The site on this target, a DUF3806 domain-containing protein from Variovorax, poses a problem of mixed chemistry. A binder must satisfy the backbone hydrogen bonds of exposed strands while fitting its side chains among acidic, basic and nonpolar neighbours.

Target: MDRQRAHVAALLQKHRPGHRFQRSPADFAELQSLVDAHVVQNMDTWGLQALGVVFGDALQAANAPLAWCEVTDEFGTDPTLRVGSTSYQVNALTMISKRIERGETVDVLDLANHVKQSVAQATGGKQ

Starting minibinder, 69 residues: MNEELKKKLDEMAKNGLLAFKKDSTRLGIARPAKLEGEEGFRVKYLDSDEAILVPVSELDEKNFLEIPQ

A model of the two together, with the target as the first chain:
């Protein structure tokens, strides 16, 4: 993930000189600017998922119960965001990439708001 | 024991799609996985960015359905 973080930071510096990621909710707007400018090609899965890593970092900063963890299956080990000590997960790595790969418009703040709702449900004991 | 059920579900997932539904409303696809070393079935819900892990100790056969290829 650190290579992907460095990659997206370099893209932002090139696209908007003087801007940087802060690992805070302010990063959603910076990500939106990269998505809107199509700085990552649709076929660049690694680069698109790199946006997902930075998105996940901002989600974690915005939603205290979220933490990166590892899921391992027959194909390997991948990062996901887990809500506290629950088994509930948000697949931040692919939230942006899968929508771009499907030709969908991405609203980064709308995605972040859906995650906030999911976190509230997972921690609130909602039935 | 749940080890027998896990083995049965592992075969179902290997041979096709293993659907998961608990509490009537959310449908997911289940596959064997570990979450931070805890073994179970990771359920990815359809049409969402969310997943859960169902640990081996919580497996209930009624919540799973094999869908042949």
């Amino acid at each position: 993930m650190d290579r992907q973080r460095a990659h997206v930071a370099a893209l932002l510096q090139k696209h908007r000189p003087g801007h940087r990621f802060q690992r805070s909710p302010a990063d959603f707007a910076e990500l939106q600017s990269l998505v809107d400018a199509h700085v990552v090609q649709n076929m660049d899965t690694w680069g698109l998922q790199a946006l997902g890593v930075v998105f996940g970092d901002a989600l974690q900063a915005a939603n205290a119960p979220l933490a990166w963890c590892e899921v391992t299956d027959e194909f390997g080990t991948d990062p996901t965001l887990r809500v506290g000590s629950t088994s509930y997960q948000v697949n931040a790595l692919t939230m942006i990439s899968k929508r771009i790969e499907r030709g969908e418009t991405v609203d980064v703040l709308d995605l972040a708001n859906h995650v906030k709702q999911s976190v509230a449900q997972a921690t609130g004991g909602k039935q | 024991m749940n080890e027998e059920l896990k083995k049965k579900l592992d075969e179902m997932a290997k041979n096709g799609l293993l659907a998961f539904k608990k509490d009537s409303t959310r449908l997911g696809i289940a596959r064997p996985a570990k979450l931070e070393g805890e073994e179970g079935f990771r359920v990815k819900y359809l049409d969402s960015d969310e997943a859960i892990l169902v640990p081996v100790s919580e497996l209930d056969e009624k919540n799973f359905l094999e869908i042949p290829q």

The structures and binding effects described here are computed, not observed. Each step mutates the current lead, the best binder so far.

## Step 1

The first mutations are p.Arg42Phe, p.Asp49Tyr and p.Glu50Ser. Binder Arg42 hydrogen-bonds to target Gln89 and Asn91, Asp49 forms salt bridges with target Lys98 and Arg99, and Glu50 bonds to target Tyr88 and Ser118. The predicted effect is strongly unfavorable. No reliable complex emerges, plausibly because several polar anchors vanish together.

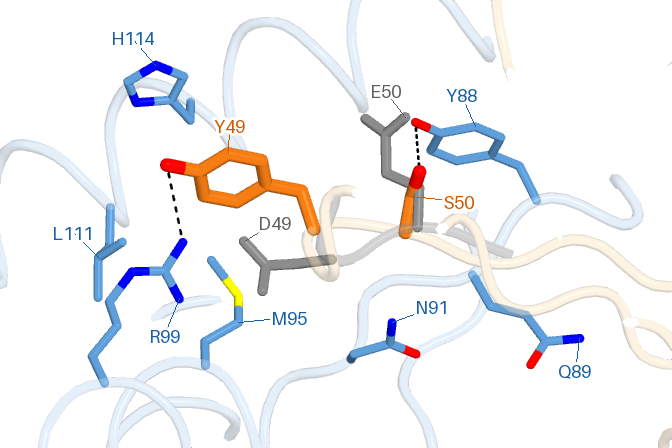
Binder p.Asp49Tyr and p.Glu50Ser near target Tyr88, Asn91 and Arg99, with old side chains gray, new ones orange and target residues blue. These views use one predicted model apiece and draw its polar contacts as dashes; the text counts only contacts that most of the models share.

## Step 2

Alone, p.Glu50Asp shortens the acid that bonds to and rests against target Tyr88 and Ser118. The modelled interaction gains strength, and this variant becomes the current lead. Asp50 keeps both hydrogen bonds and the Tyr88 packing, so a shorter, less flexible side chain may make the same bonds at lower cost.

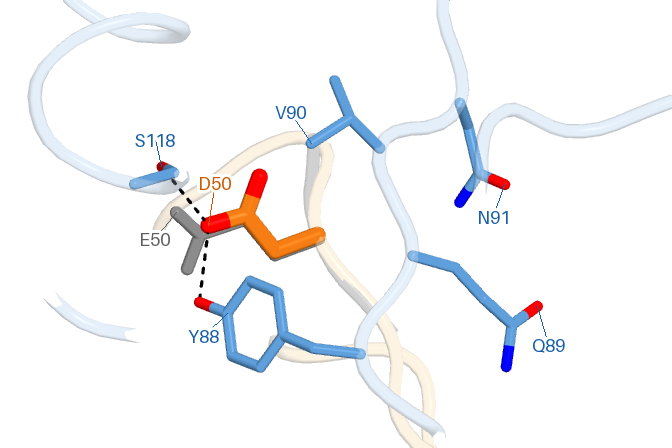
Binder p.Glu50Asp near target Tyr88 and Ser118.

## Step 3

Here p.Ala51Ser joins p.Met12Gln and p.Glu66Lys. Of the old residues, only Ala51 holds a steady contact, pairing backbones with target Gln89 and packing against it. The binder is expected to attach about as firmly, so the current lead stays. Ser51 adds a hydrogen bond to target Asn91, without net benefit in this combination.

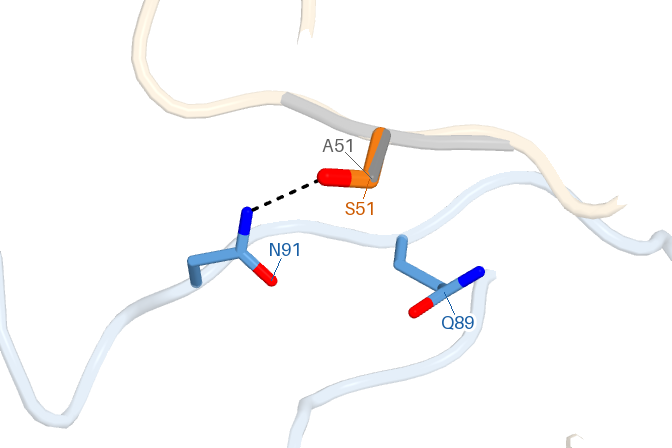
Binder p.Ala51Ser near target Gln89 and Asn91.

## Step 4

Now p.Ala51Ser, opposite target Gln89, comes with p.Met1Ser and p.Lys44Asn, at positions lacking steady contacts. Predicted affinity improves, and all three are carried forward. Ser51 again bonds to target Asn91, which Asn44 also grazes. Since serine brought no net gain in step 3, its companions may matter, but none is tested alone.

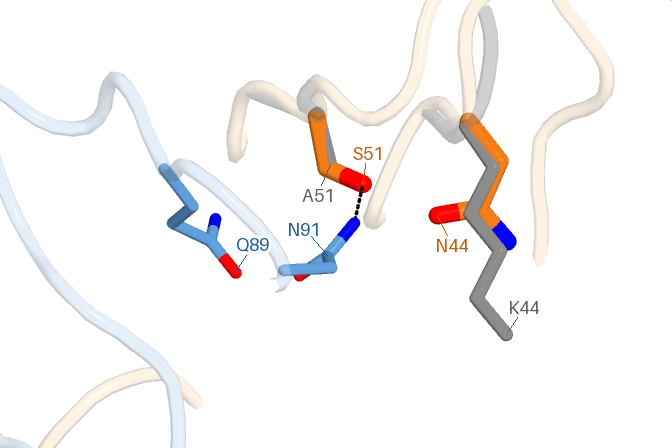
Binder p.Ala51Ser and p.Lys44Asn near target Gln89 and Asn91.

## Step 5

This step combines p.Glu36Ser, p.Ser51Ala and p.Ile52Pro. Glu36 contacts target Cys69 and Glu70, Ser51 contacts target Gln89 and Asn91, and Ile52 rests on target Ser87. The set greatly weakens the computed interaction, leaving no dependable pose. Proline is a likely culprit, since it lacks a backbone NH and could distort the pairing strand.

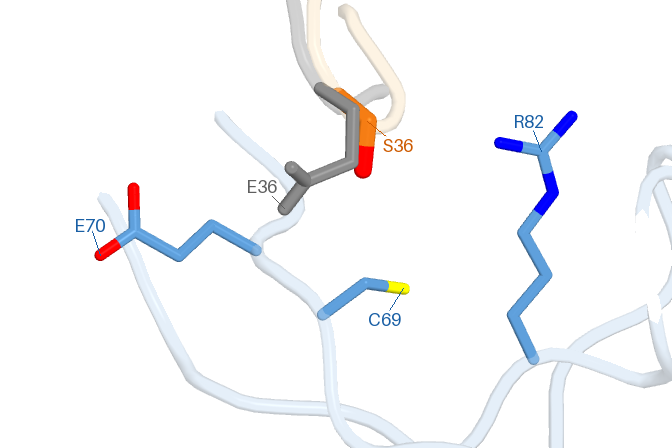
Binder p.Glu36Ser near target Cys69, Glu70 and Arg82.

## Step 6

The mutations are p.Phe20Tyr, p.Ser24Pro and p.Ile52Leu. Only Ile52 steadily touches the target, at Ser87. The prediction is favorable, and all three enter the current lead. Leu52 reaches target Tyr88 as well as Ser87, perhaps because it branches farther from the backbone. The other two remain out of steady contact but could help through the fold.

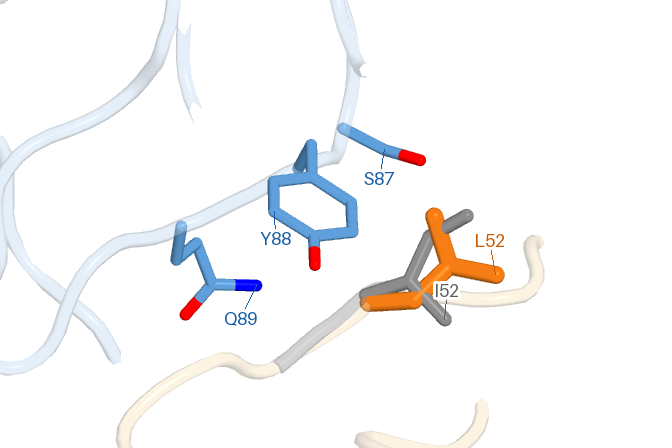
Binder p.Ile52Leu near target Ser87 and Tyr88.

## Step 7

Next come p.Leu52Ile, p.Leu53Phe and p.Asn63His. Leu52 packs against target Ser87 and Tyr88, Leu53 hydrogen-bonds to Ser87 through its backbone, and Asn63 has no steady partner. The modelled interaction loses strength. Ile52 retains only Tyr88, Phe53 keeps just the backbone pairing, and binder Leu35 leaves target Ser87 and Gln89, suggesting disturbed local packing.

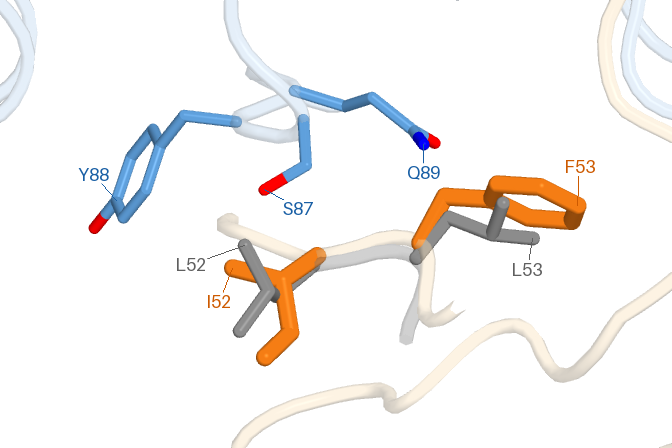
Binder p.Leu52Ile and p.Leu53Phe near target Ser87, Tyr88 and Gln89.

## Step 8

By itself, p.Glu36Ser replaces an acid that packs on target Cys69 and bonds to the backbone of Glu70, close to that residue's negative charge. The binder should attach with about equal firmness by prediction, and the current lead stands. Ser36 keeps only the backbone pairing, while binder Leu35 picks up target Cys69 and Arg82. Lost contacts and relieved repulsion may cancel, making this mutation an unlikely sole cause of the step 5 result.

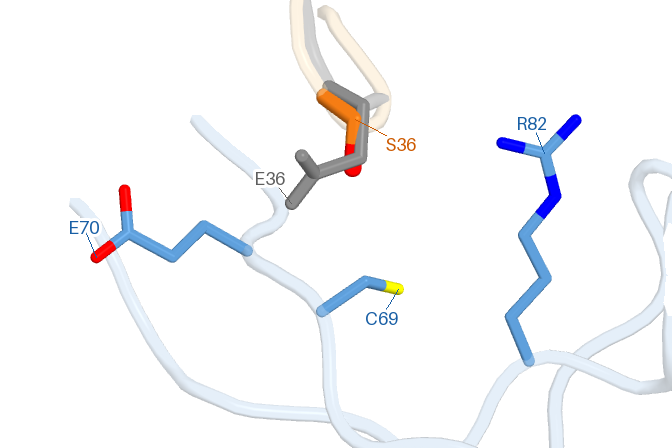
Binder p.Glu36Ser near target Cys69, Glu70 and Arg82.

## Step 9

This variant carries p.Lys34Arg, p.Arg42Tyr and p.Leu52Phe. Lys34 pairs with target Thr72, Arg42 contacts target Val71, Gln89 and Asn91, and Leu52 lies against target Ser87 and Tyr88. Predicted affinity drops sharply. Arg34 and Phe52 preserve their contacts, but Tyr42 loses the Gln89 hydrogen bond, and binder Arg26 loses one to target Tyr88. Two new rings may crowd this polar network.

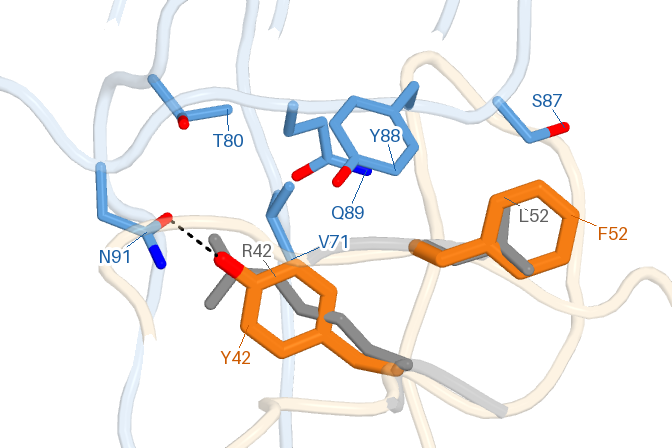
Binder p.Arg42Tyr and p.Leu52Phe near target Val71, Tyr88 and Gln89.

## Step 10

Here p.Ser51Arg, p.Leu52Ile and p.Leu53Phe alter the strand lying along target Ser87, Tyr88, Gln89 and Asn91. They weaken the computed interaction substantially. Arg51 presses against Asn91 without hydrogen-bonding to it, and binder Leu35 again loses Ser87 and Gln89. The fall exceeds that of step 7, which shares two mutations, hinting that arginine fits poorly here.

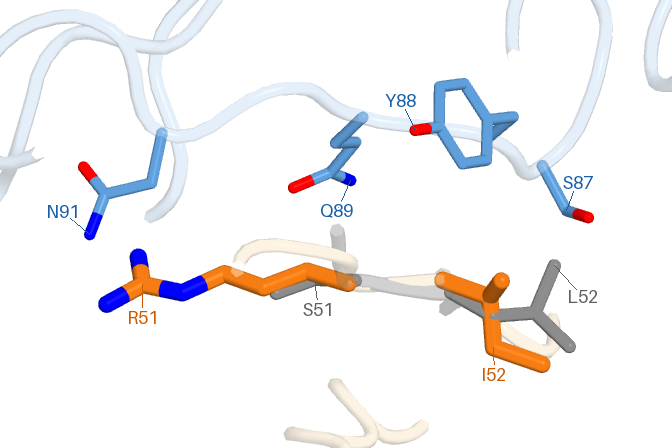
Binder p.Ser51Arg and p.Leu52Ile near target Tyr88, Gln89 and Asn91.

## Step 11

The mutations are p.Leu35Phe, p.Glu36Ala and p.Ser51Leu. Leu35 rests on target Ser87 and Gln89, Glu36 pairs with target Glu70, and Ser51 bonds to target Asn91. The prediction is highly unfavorable. Phe35 shifts to target Val71, Ala36 loses the pairing, and Leu51 cannot make serine's bond. Binder Arg42 also loses both hydrogen bonds, possibly displaced by the added bulk.

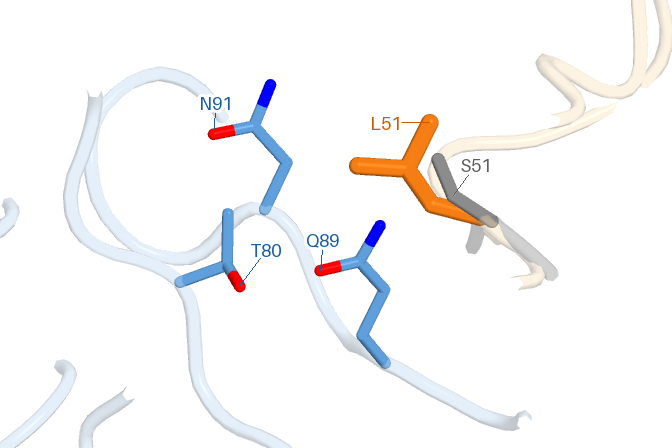
Binder p.Ser51Leu near target Thr80, Gln89 and Asn91.

## Step 12

This step makes p.Leu35Tyr, p.Asp49Pro and p.Asp50Ser. Leu35 touches target Ser87 and Gln89, while the aspartates engage target Tyr88, Asn91, Met95, Lys98, Arg99 and Ser118. The modelled interaction loses much of its strength, and no convincing pose remains. As in step 1, both acids are gone, and proline may also disrupt backbone bonding to Asn91.

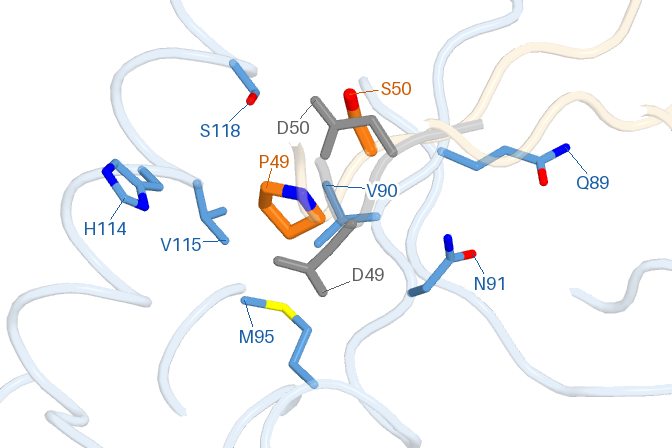
Binder p.Asp49Pro and p.Asp50Ser near target Asn91, Met95 and Ser118.

## Step 13

Next are p.Arg26Met, p.Glu36His and p.Leu52Thr. Arg26 bonds to target Tyr88, Glu36 contacts target Cys69 and Glu70, and Leu52 packs on target Ser87 and Tyr88. The binder is expected to attach less firmly. His36 keeps the packing and backbone pairing, but Met26 has no steady partner and Thr52 retains only Tyr88. Those losses may outweigh new contacts elsewhere.

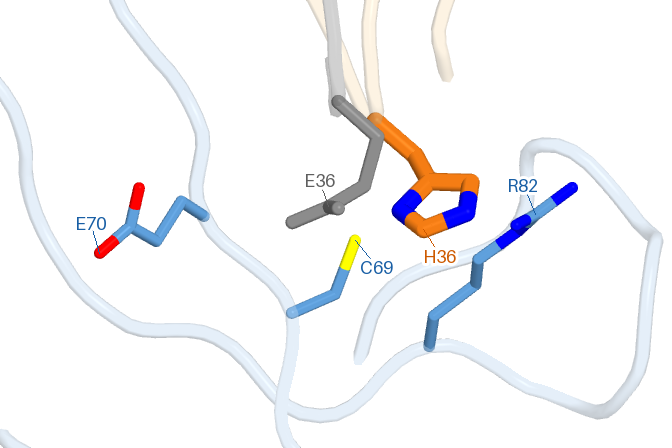
Binder p.Glu36His near target Cys69, Glu70 and Arg82.

## Step 14

This variant combines p.Ala33Glu, p.Glu36Leu and p.Tyr45Phe. Ala33 brushes target Val71, Thr72 and Asp73, Glu36 pairs with target Glu70, and Tyr45 grazes target Tyr88. Predicted affinity falls steeply, and the binder finds no trustworthy placement. Repulsion between Glu33 and target Asp73 is one possible cause.

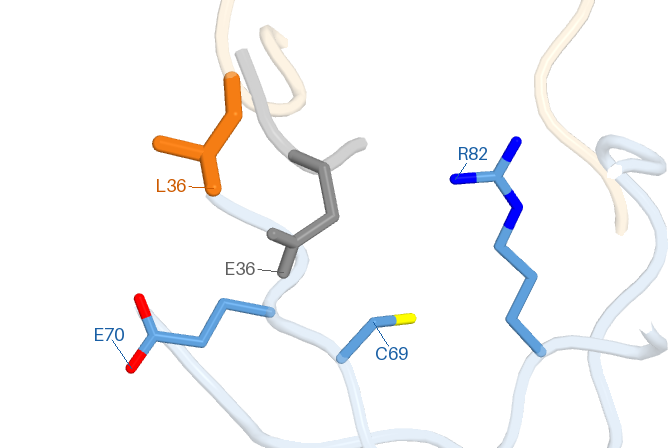
Binder p.Glu36Leu, overlaid on the earlier design's pose, near target Cys69 and Glu70.

## Step 15

The single mutation p.Leu52Met replaces the leucine resting on target Ser87 and Tyr88. It weakens the computed interaction. Met52 keeps Ser87 but loses Tyr88, suggesting that a flexible, unbranched chain fills this space less well.

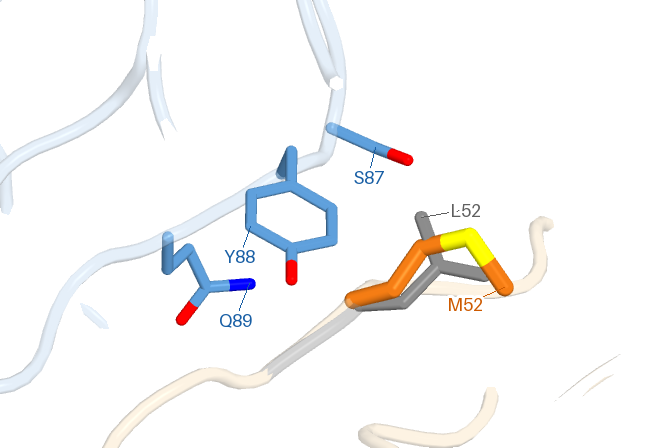
Binder p.Leu52Met near target Ser87 and Tyr88.

## Step 16

On its own, p.Tyr45Ala removes a ring that only skims target Tyr88. The predicted effect is strongly unfavorable. Ala45 makes no steady contact, and binder Asp50 loses both its hydrogen bond and its packing with Tyr88. The tyrosine probably supports the binder structure that positions Asp50, a role its slight direct contact conceals.

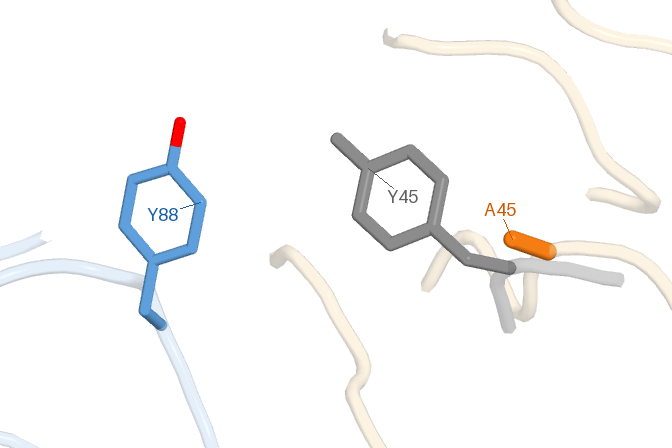
Binder p.Tyr45Ala near target Tyr88.

## Step 17

The mutations are p.Arg31Lys, p.Ala33Phe and p.Leu53Ser. Arg31 forms a salt bridge with target Glu74, Ala33 lightly touches target Val71 through Asp73, and Leu53 pairs with target Ser87. The modelled interaction becomes far weaker. Phe33 packs on Val71 and Asp73, and Ser53 bonds to target Gln89. These gains apparently cannot offset losing the salt bridge, binder Arg26's bond to target Tyr88, and binder Leu35's packing on Ser87 and Gln89.

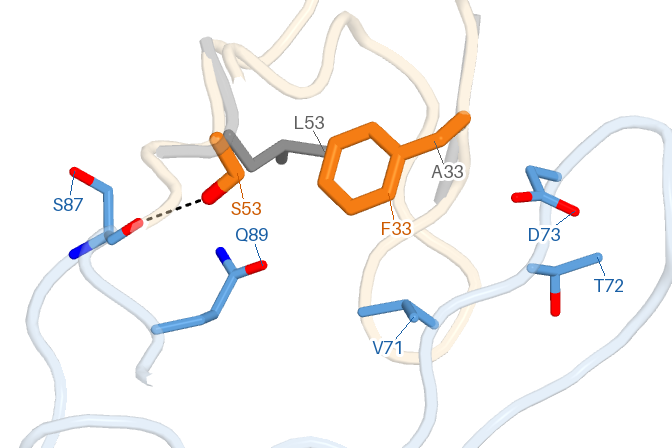
Binder p.Leu53Ser and p.Ala33Phe near target Val71, Asp73, Ser87 and Gln89.

## What the target asks of a binder

The best design comes from step 6 and carries p.Met1Ser, p.Phe20Tyr, p.Ser24Pro, p.Lys44Asn, p.Glu50Asp, p.Ala51Ser and p.Ile52Leu. It is predicted to bind far better than the start, with a confidently modelled interface.

Final sequence: SNEELKKKLDEMAKNGLLAYKKDPTRLGIARPAKLEGEEGFRVNYLDSDDSLLVPVSELDEKNFLEIPQ

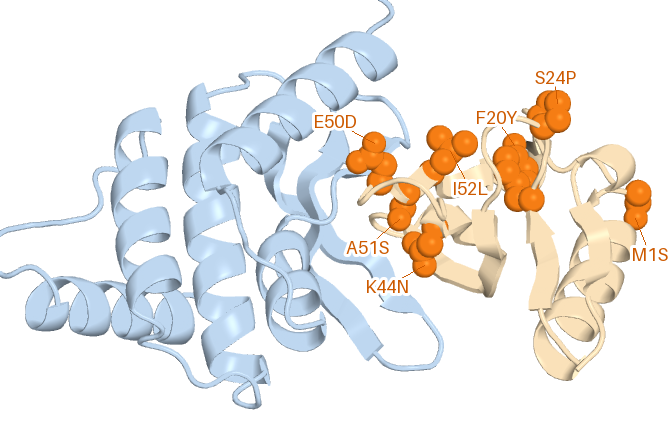
The whole final complex, with the target pale blue, the binder pale orange and side chains that differ from the start as orange spheres.

The predictions favor backbone pairing along two stretches: binder positions 34 and 36 with target Thr72 and Glu70, and binder 49, 51 and 53 with target Asn91, Gln89 and Ser87. Single mutations give the firmest side-chain evidence, preferring aspartate to glutamate at binder position 50, leucine to methionine at 52 and tyrosine to alanine at 45. Position 36 accepts glutamate or serine.

Combined mutations more tentatively support binder Asp49 facing target Lys98 and Arg99, Arg42 and a small Ser51 beside target Gln89 and Asn91, Arg31 at target Glu74, Arg26 at target Tyr88, and leucines at 35 and 53. The predictions discourage proline at binder positions 49 and 52, bulk at 51, new aromatic rings around target Gln89, and removing both acids at binder positions 49 and 50.